Scientist: The target is a BrnT family toxin, with this sequence: MVAYHMNFAIVDFEWDRINTNHIVQKHGVQPEEAEDIFFNGPYFRVARTEDEGAKRYFALGETSEGRLLTVIFEILRKDTIRVITAYDMPKRHQTSYKSRRR

The starting nanobody, numbered sequentially along its chain, is: EVQLQASGGGLVQAGGSLRLSCAASGRTDRIRTRAWFRQAPGKEREFVTAISTTSDRTSYTDSVKGRFTISRDNAKNTVYLEMNSLKPEDTAVYYCATLNTFSLNAALLLSRVKYWGQGTQVTVSS

Predicted complex (target, then binder):
């Protein structure tokens, strides 16, 4: 069994025009919504990587207002992440997510 | 890096008013949130209010709603805290803070503060 364990405390997010505009314009997700899920009981997965680039992770979670999101991110430093993209959690994942958060 | 200079504290009678200022200098382009916290003697530092640097969003702890107003002047890289109807329980050292994060969720702001100011004492006599 693979444990989905994040071994750092998130203190900061790296935002620039590229990733902010991407999630807002393409997916209608505000940066504060993407941040919210990290502190509201998220479920993490390590992405399977086929290259030597930075590792990517998935966070499945819920905003403080109840919106279910999938956030794809990279870890830049021990306390800082960079959101790559964020979008509404696909329906196929919502049932599994809701059953796991109990 | 970012340096924060808070000012405007002092001694005031209950029911009175004070205005705090916090000027930021250095690498301020990544700051998304400005906030005030306070710490009374023997207590933990607590959230008071926060303001977005890029929108009209604000957040206030319940005990100060309607009495305190946060505002900003982006041209001066300065935030202000207008404190009215002051009570003895508002007595504390007030700290300004910056965050590079957008969320104004009060419960988690303390753990995400990037830079702190030195603090300014506010004393409210009964």

Colleague: All the structures and effects here are computed predictions, and real binding may differ.

Scientist: What happens with isoleucine in place of Thr54 in the binder's CDR2 and arginine in place of Thr101 in CDR3?

Colleague: The variant ranks lower, so the starting design remains our reference. Thr54 has no stable contact, while Thr101 nestles against the target's Asp12, Phe13 and Glu35. Arginine may be too long for that spot, but there is no reliable bound structure, and the two mutations can't be separated here.

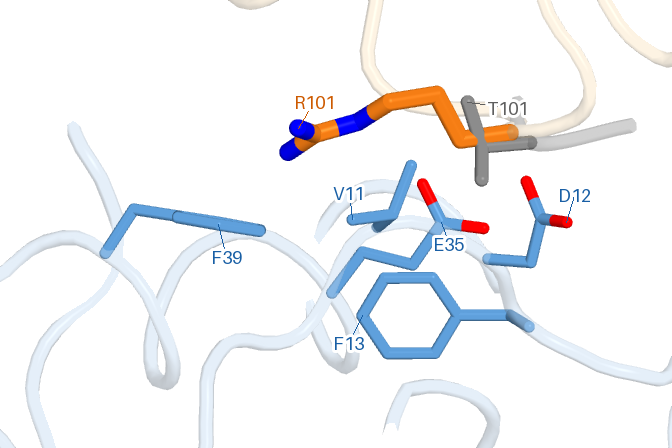
Arginine in place of Thr101 near target Asp12, Phe13 and Glu35, with the old side chain gray, the new one orange and target residues blue. Here and below, any dashes link polar atoms that lie close in one sampled model; the text follows the consensus of the predictions, so the two can differ.

Scientist: And tyrosine in place of Arg32 in CDR1, with arginine in place of Ser103 in CDR3?

Colleague: That pair is predicted to improve binding and becomes the reference. Tyr32 rests against the target's Trp15, whose backbone Arg32 hydrogen-bonds to in the start. Arg103 keeps the backbone bond to target Glu35, turns serine's hydrogen bond to Asp36 into a salt bridge, and lies along Glu35 and Phe39. A long, positive side chain plausibly suits this acidic helix, though either mutation could be responsible, and the binder's Asn100 also gains contact with Trp15.

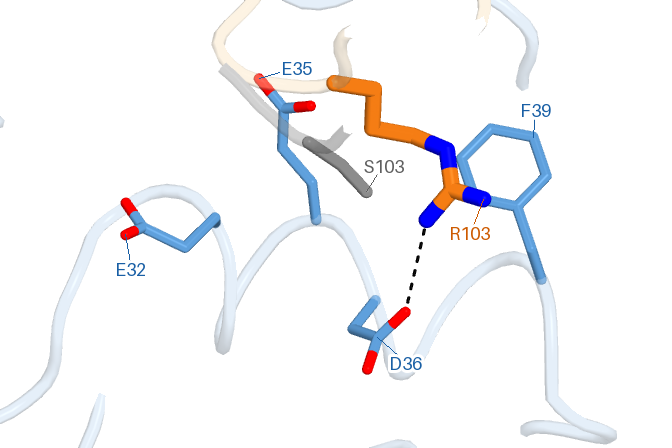
Arginine in place of Ser103, beside target Glu35, Asp36 and Phe39.

Scientist: From there, what about serine in place of Arg57 in CDR2 and alanine in place of Phe102 in CDR3?

Colleague: Predicted affinity is far lower. In the reference, Arg57 forms a salt bridge with target Glu32, and the Phe102 ring sits among target Trp15, Thr20, Pro31 and Glu32. The variant can't be placed with confidence, presumably because such short side chains supply neither the charge nor the packing.

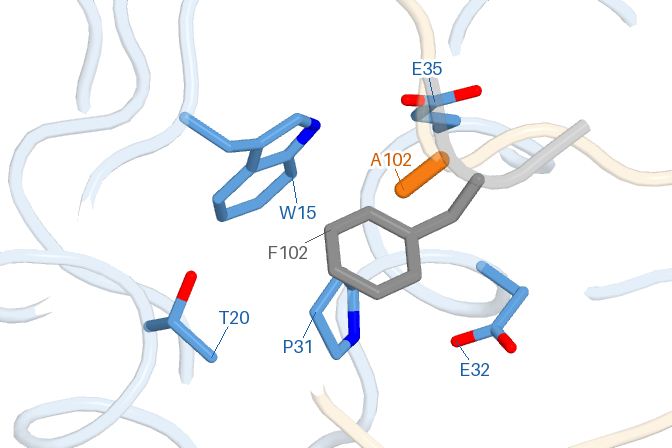
Alanine in place of Phe102, among target Trp15, Thr20, Pro31 and Glu32.

Scientist: Suppose it is tyrosine in place of Arg57 and leucine in place of Phe102?

Colleague: This too ranks far lower, with no dependable complex. Tyrosine lacks the charge to pair with target Glu32, and leucine is hydrophobic but has no flat ring to offer Trp15 and Pro31. Bulk alone seems insufficient for at least one of these positions.

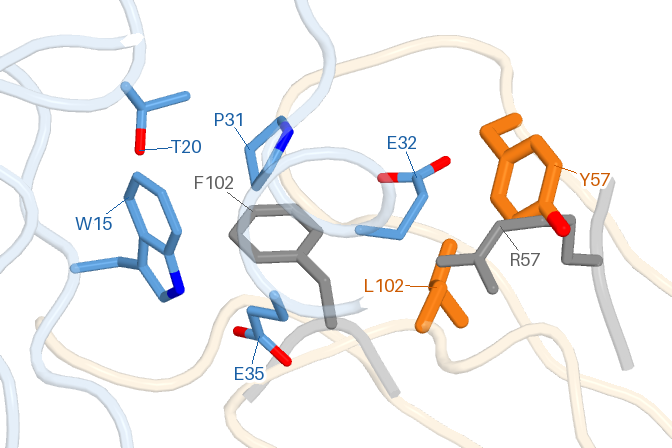
Leucine in place of Phe102 and tyrosine in place of Arg57, near target Trp15, Pro31 and Glu32.

Scientist: How about arginine back in place of Tyr32, with histidine in place of Asn100 in CDR3?

Colleague: Together they are predicted to weaken binding greatly. Tyr32 and Asn100 both lean on target Trp15, and Asn100 hydrogen-bonds to its backbone. The variant's placement is uncertain. Histidine's larger ring may not fit where asparagine does, but its effect is mixed with the loss of the tyrosine.

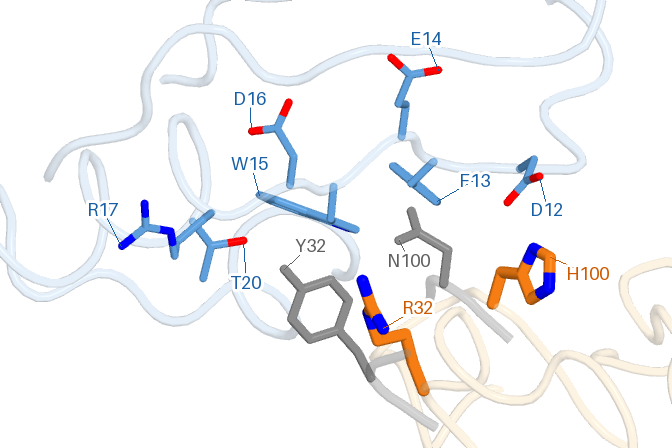
Histidine in place of Asn100 and arginine in place of Tyr32, around target Phe13, Glu14 and Trp15.

Scientist: What of phenylalanine in place of Tyr32 and lysine in place of Arg112 in CDR3?

Colleague: Predicted affinity is about the same, and the reference stays. Phe32 still meets target Trp15 and reaches Asp16 too, suggesting that the ring can serve without its hydroxyl here. Lys112 touches target Asp12 but lacks arginine's salt bridges to Asp12 and Asp79. Both mutations may be mild, or they may offset each other.

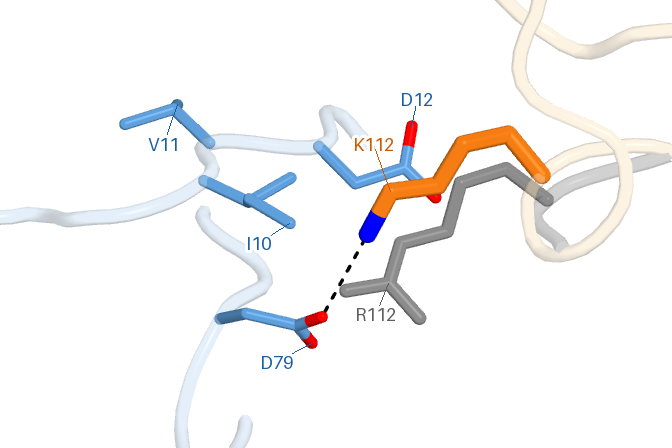
Lysine in place of Arg112, near target Asp12 and Asp79.

Scientist: What does isoleucine in place of Thr54 do on its own?

Colleague: It ranks higher and is carried forward. Where threonine has no lasting contact, isoleucine just brushes the target's Thr20 and Pro31. The binder also shifts: its Tyr32 gains a hydrogen bond to the target's Trp15 backbone as Asn100 loses one, and its Arg30 moves from target Asp16 to Glu14, close to the like-charged Arg77. So light a touch hardly explains the gain, and the repositioning may contribute.

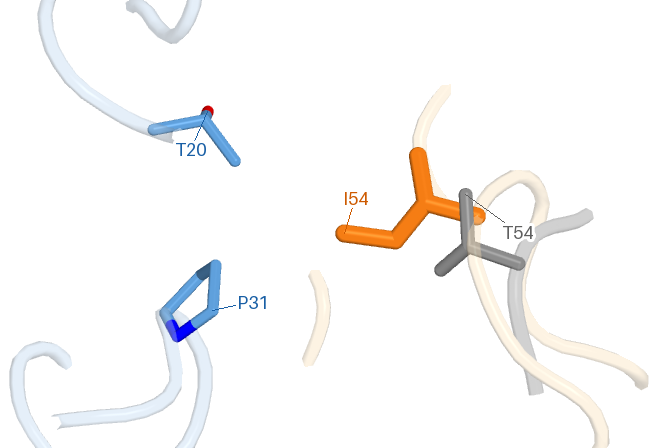
Isoleucine in place of Thr54, beside target Thr20 and Pro31.

Scientist: Next, asparagine in place of Arg112 and serine in place of Lys114, both in CDR3?

Colleague: These are predicted to impair binding. Both original residues form salt bridges with target Asp12, and Arg112 also hydrogen-bonds to the backbone of Ile10 and Val11. Neither replacement holds on to the target, which suggests that this loop calls for reach and positive charge.

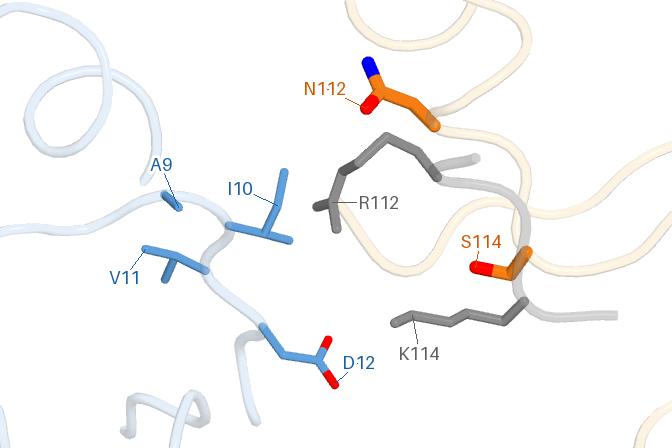
Asparagine in place of Arg112 and serine in place of Lys114, near target Ile10, Val11 and Asp12.

Scientist: And isoleucine in place of Tyr32 with leucine in place of Arg103?

Colleague: That variant ranks far lower, and no trustworthy arrangement emerges. Each original combines packing with a polar bond: Tyr32 with the target's Trp15 backbone, Arg103 with its Asp36. Purely hydrocarbon side chains can't make those bonds and differ in shape too, so either loss could matter.

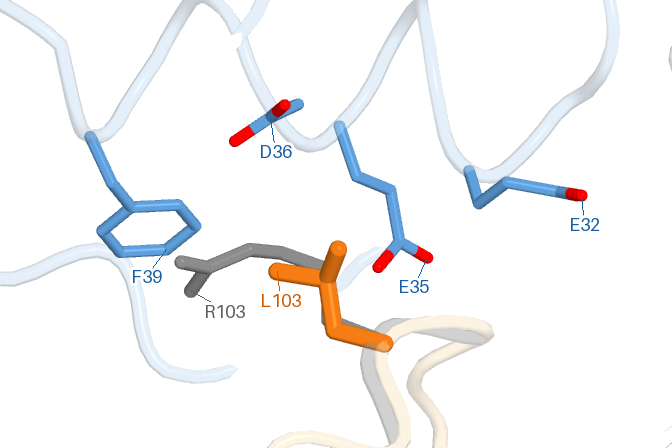
Leucine in place of Arg103, beside target Glu35, Asp36 and Phe39.

Scientist: What about glutamate in place of Arg30 in CDR1, plus leucine in place of Phe102?

Colleague: Predicted affinity is much lower. Arg30 has a salt bridge with target Glu14, which glutamate would probably repel, even if it suits the nearby Arg77. Leucine again takes the ring away from target Trp15 and Pro31. Without a reliable structure, both explanations are inferences.

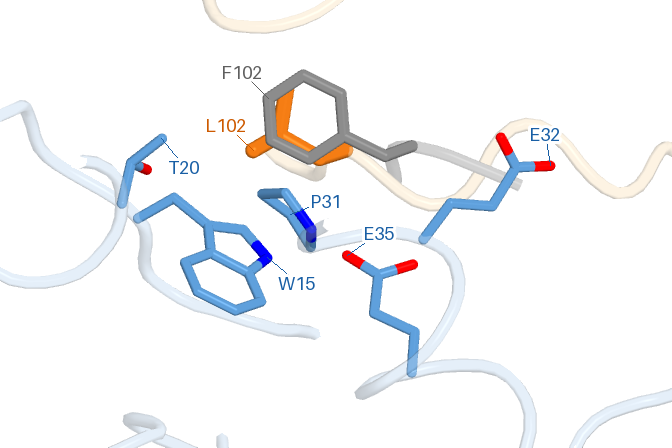
Leucine in place of Phe102, among target Trp15, Pro31 and Glu32.

Scientist: How does tryptophan in place of Asp29 in CDR1 fare, with serine in place of Phe102?

Colleague: The pair is predicted to impair binding severely, leaving the binder's position unresolved. Asp29 has no regular partner on the target, whereas small, polar serine is unlikely to replace the packing of Phe102. A bulky tryptophan might also disturb CDR1.

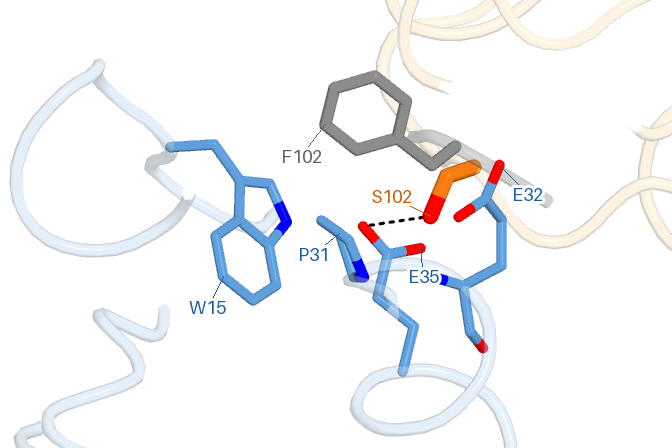
Serine in place of Phe102, near target Trp15, Pro31 and Glu35.

Scientist: And valine in place of Ile54, with tyrosine in place of Phe102?

Colleague: It ranks far lower. Tyr102 keeps the packing on target Trp15, Pro31 and Glu32 and the backbone bond to Glu35. Val54 loses isoleucine's faint contact, and the binder's Arg112 loses its salt bridge to target Asp12. The added hydroxyl may be poorly accommodated, but the contacts don't fully explain so large a drop.

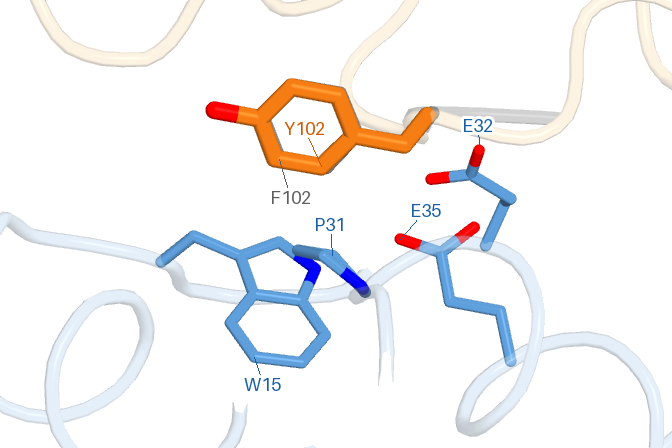
Tyrosine in place of Phe102, among target Trp15, Pro31, Glu32 and Glu35.

Scientist: What if CDR2 has glycine in place of Ile54 and isoleucine in place of Arg57?

Colleague: Binding is predicted to weaken sharply, with no convincing bound structure. Isoleucine can't form the salt bridge to target Glu32, while glycine offers nothing to Thr20 and Pro31 and may loosen the binder's loop. Both could contribute.

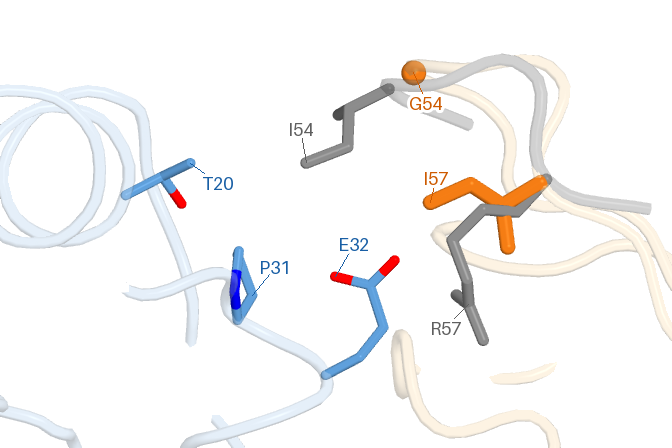
Isoleucine in place of Arg57 and glycine in place of Ile54, near target Thr20, Pro31 and Glu32.

Scientist: How about asparagine in place of Asp29 and tyrosine in place of Thr101?

Colleague: Predicted affinity is again far lower. Asp29 makes no consistent contact, but Thr101 now hydrogen-bonds to target Glu35. A large ring could break that bond and crowd the site, although the modelled complex is too uncertain to show it and the mutation isn't isolated.

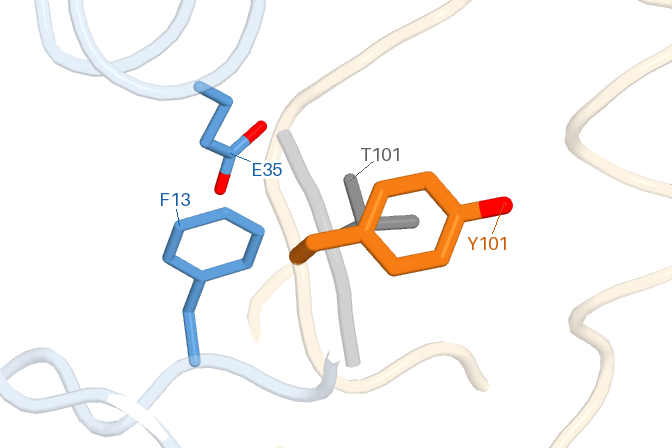
Tyrosine in place of Thr101, beside target Phe13 and Glu35.

Scientist: What comes of proline in place of Asp56 in CDR2 and arginine in place of Lys114?

Colleague: They are predicted to strengthen binding, giving a new reference. Arg114 keeps the salt bridge to target Asp12 and adds a hydrogen bond to the Ile10 backbone, as its broad guanidinium group allows. The binder's Asn100 and Arg103 gain backbone hydrogen bonds with target Phe13 and Glu35, respectively. Position 56 has no steady contact either way, though proline might stiffen CDR2, so the credit can't be assigned.

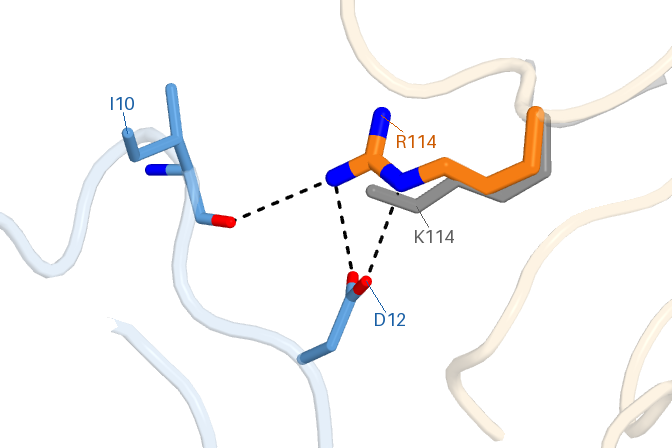
Arginine in place of Lys114, near target Ile10 and Asp12.

Scientist: And arginine in place of Thr101, by itself?

Colleague: That mutation alone ranks far lower. Arg101 lies against target Phe13 and Phe39 but gives up the hydrogen bond to Glu35. Further along CDR3, Arg112 loses its bonds to target Val11 and Asp12, and Arg114 its bond to Ile10. The larger residue seems to unsettle the loop's fit, despite a charge that complements the acidic surface.

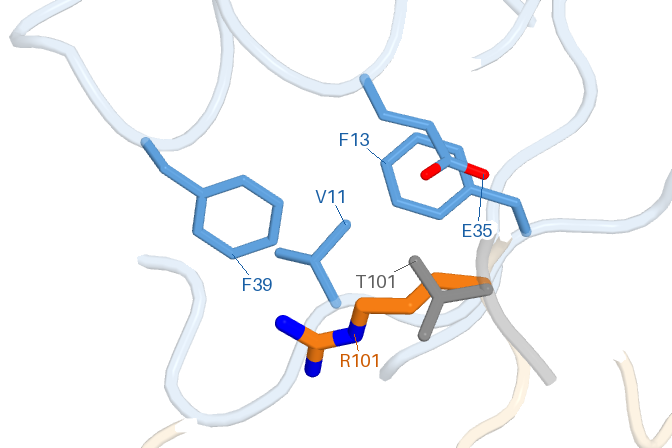
Arginine in place of Thr101, near target Phe13, Glu35 and Phe39.

Scientist: What if arginine in place of Thr101 comes with alanine in place of Phe102?

Colleague: The combination is predicted to impair binding heavily. Arg101 touches target Phe13, Glu35 and Phe39 without threonine's hydrogen bond. Ala102 keeps the backbone bond to Glu35 and still meets Trp15 and Pro31, but no longer Glu32. The binder also loses Asn100's bond to target Phe13 and Arg112's salt bridge to Asp12. Shrinking the neighbour apparently doesn't compensate for the arginine.

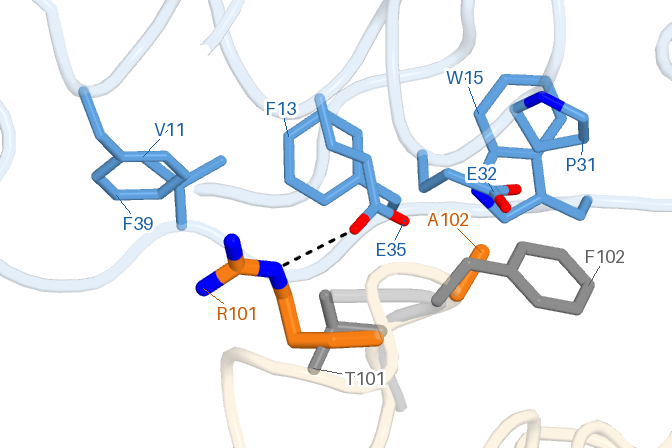
Alanine in place of Phe102 and arginine in place of Thr101, near target Phe13, Trp15, Pro31 and Glu35.

Scientist: What about just serine in place of Arg57?

Colleague: Predicted affinity is lower, and the reference stands. Serine loses both the packing and the salt bridge with target Glu32, and the binder's Arg112 no longer rests on target Ile10. This isolates a contribution from Arg57, probably through its length and charge.

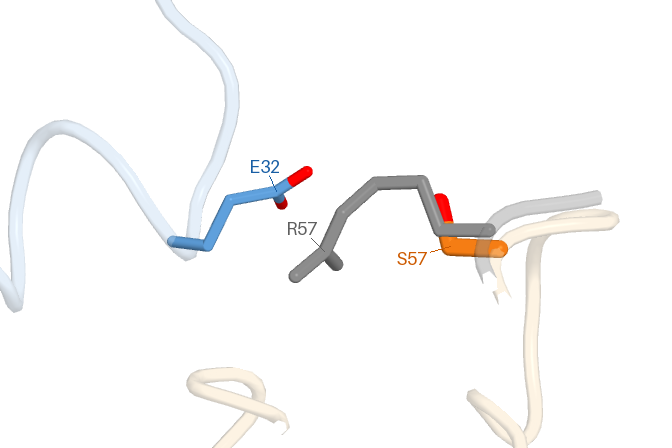
Serine in place of Arg57, beside target Glu32.

Scientist: Which design comes out best overall?

Colleague: The current reference, which ranks far higher than the start and has a confidently predicted interface: EVQLQASGGGLVQAGGSLRLSCAASGRTDRIYTRAWFRQAPGKEREFVTAISTISPRTSYTDSVKGRFTISRDNAKNTVYLEMNSLKPEDTAVYYCATLNTFRLNAALLLSRVRYWGQGTQVTVSS

It carries tyrosine in place of Arg32, isoleucine in place of Thr54, proline in place of Asp56, and arginine in place of both Ser103 and Lys114.

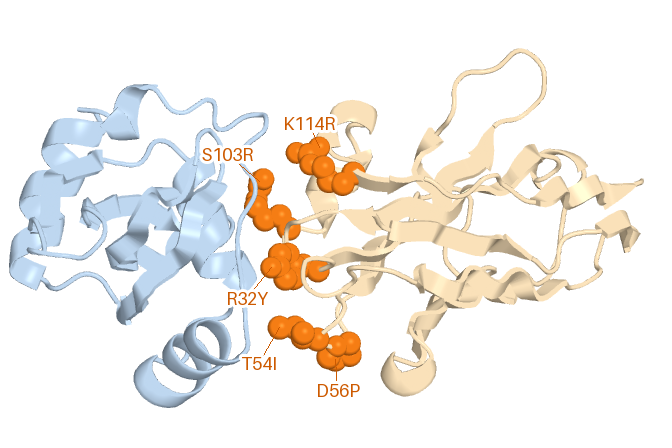
The whole final complex, with the target pale blue, the binder pale orange and side chains that differ from the start as orange spheres.

Scientist: So what does this target want from a binder?

Colleague: The predictions favor a CDR3 with compact Thr101 bonding to target Glu35 and Phe102 seated among target Trp15, Pro31 and Glu32. Beside them, they favor Asn100 along the target's Phe13 backbone and an aromatic residue at binder position 32 against Trp15, with isoleucine at 54 on the rim. Around that core, long positive side chains meet the target's acids: Arg30 with Glu14, Arg57 with Glu32, Arg103 with Asp36, and Arg112 and Arg114 with Asp12.

They disfavor bulk at position 101, even when positively charged, and trading those salt bridges for neutral side chains. Every variant replacing Phe102 also ranks far lower, even with tyrosine. Each of those carries a second mutation, but the pattern argues for keeping the phenylalanine.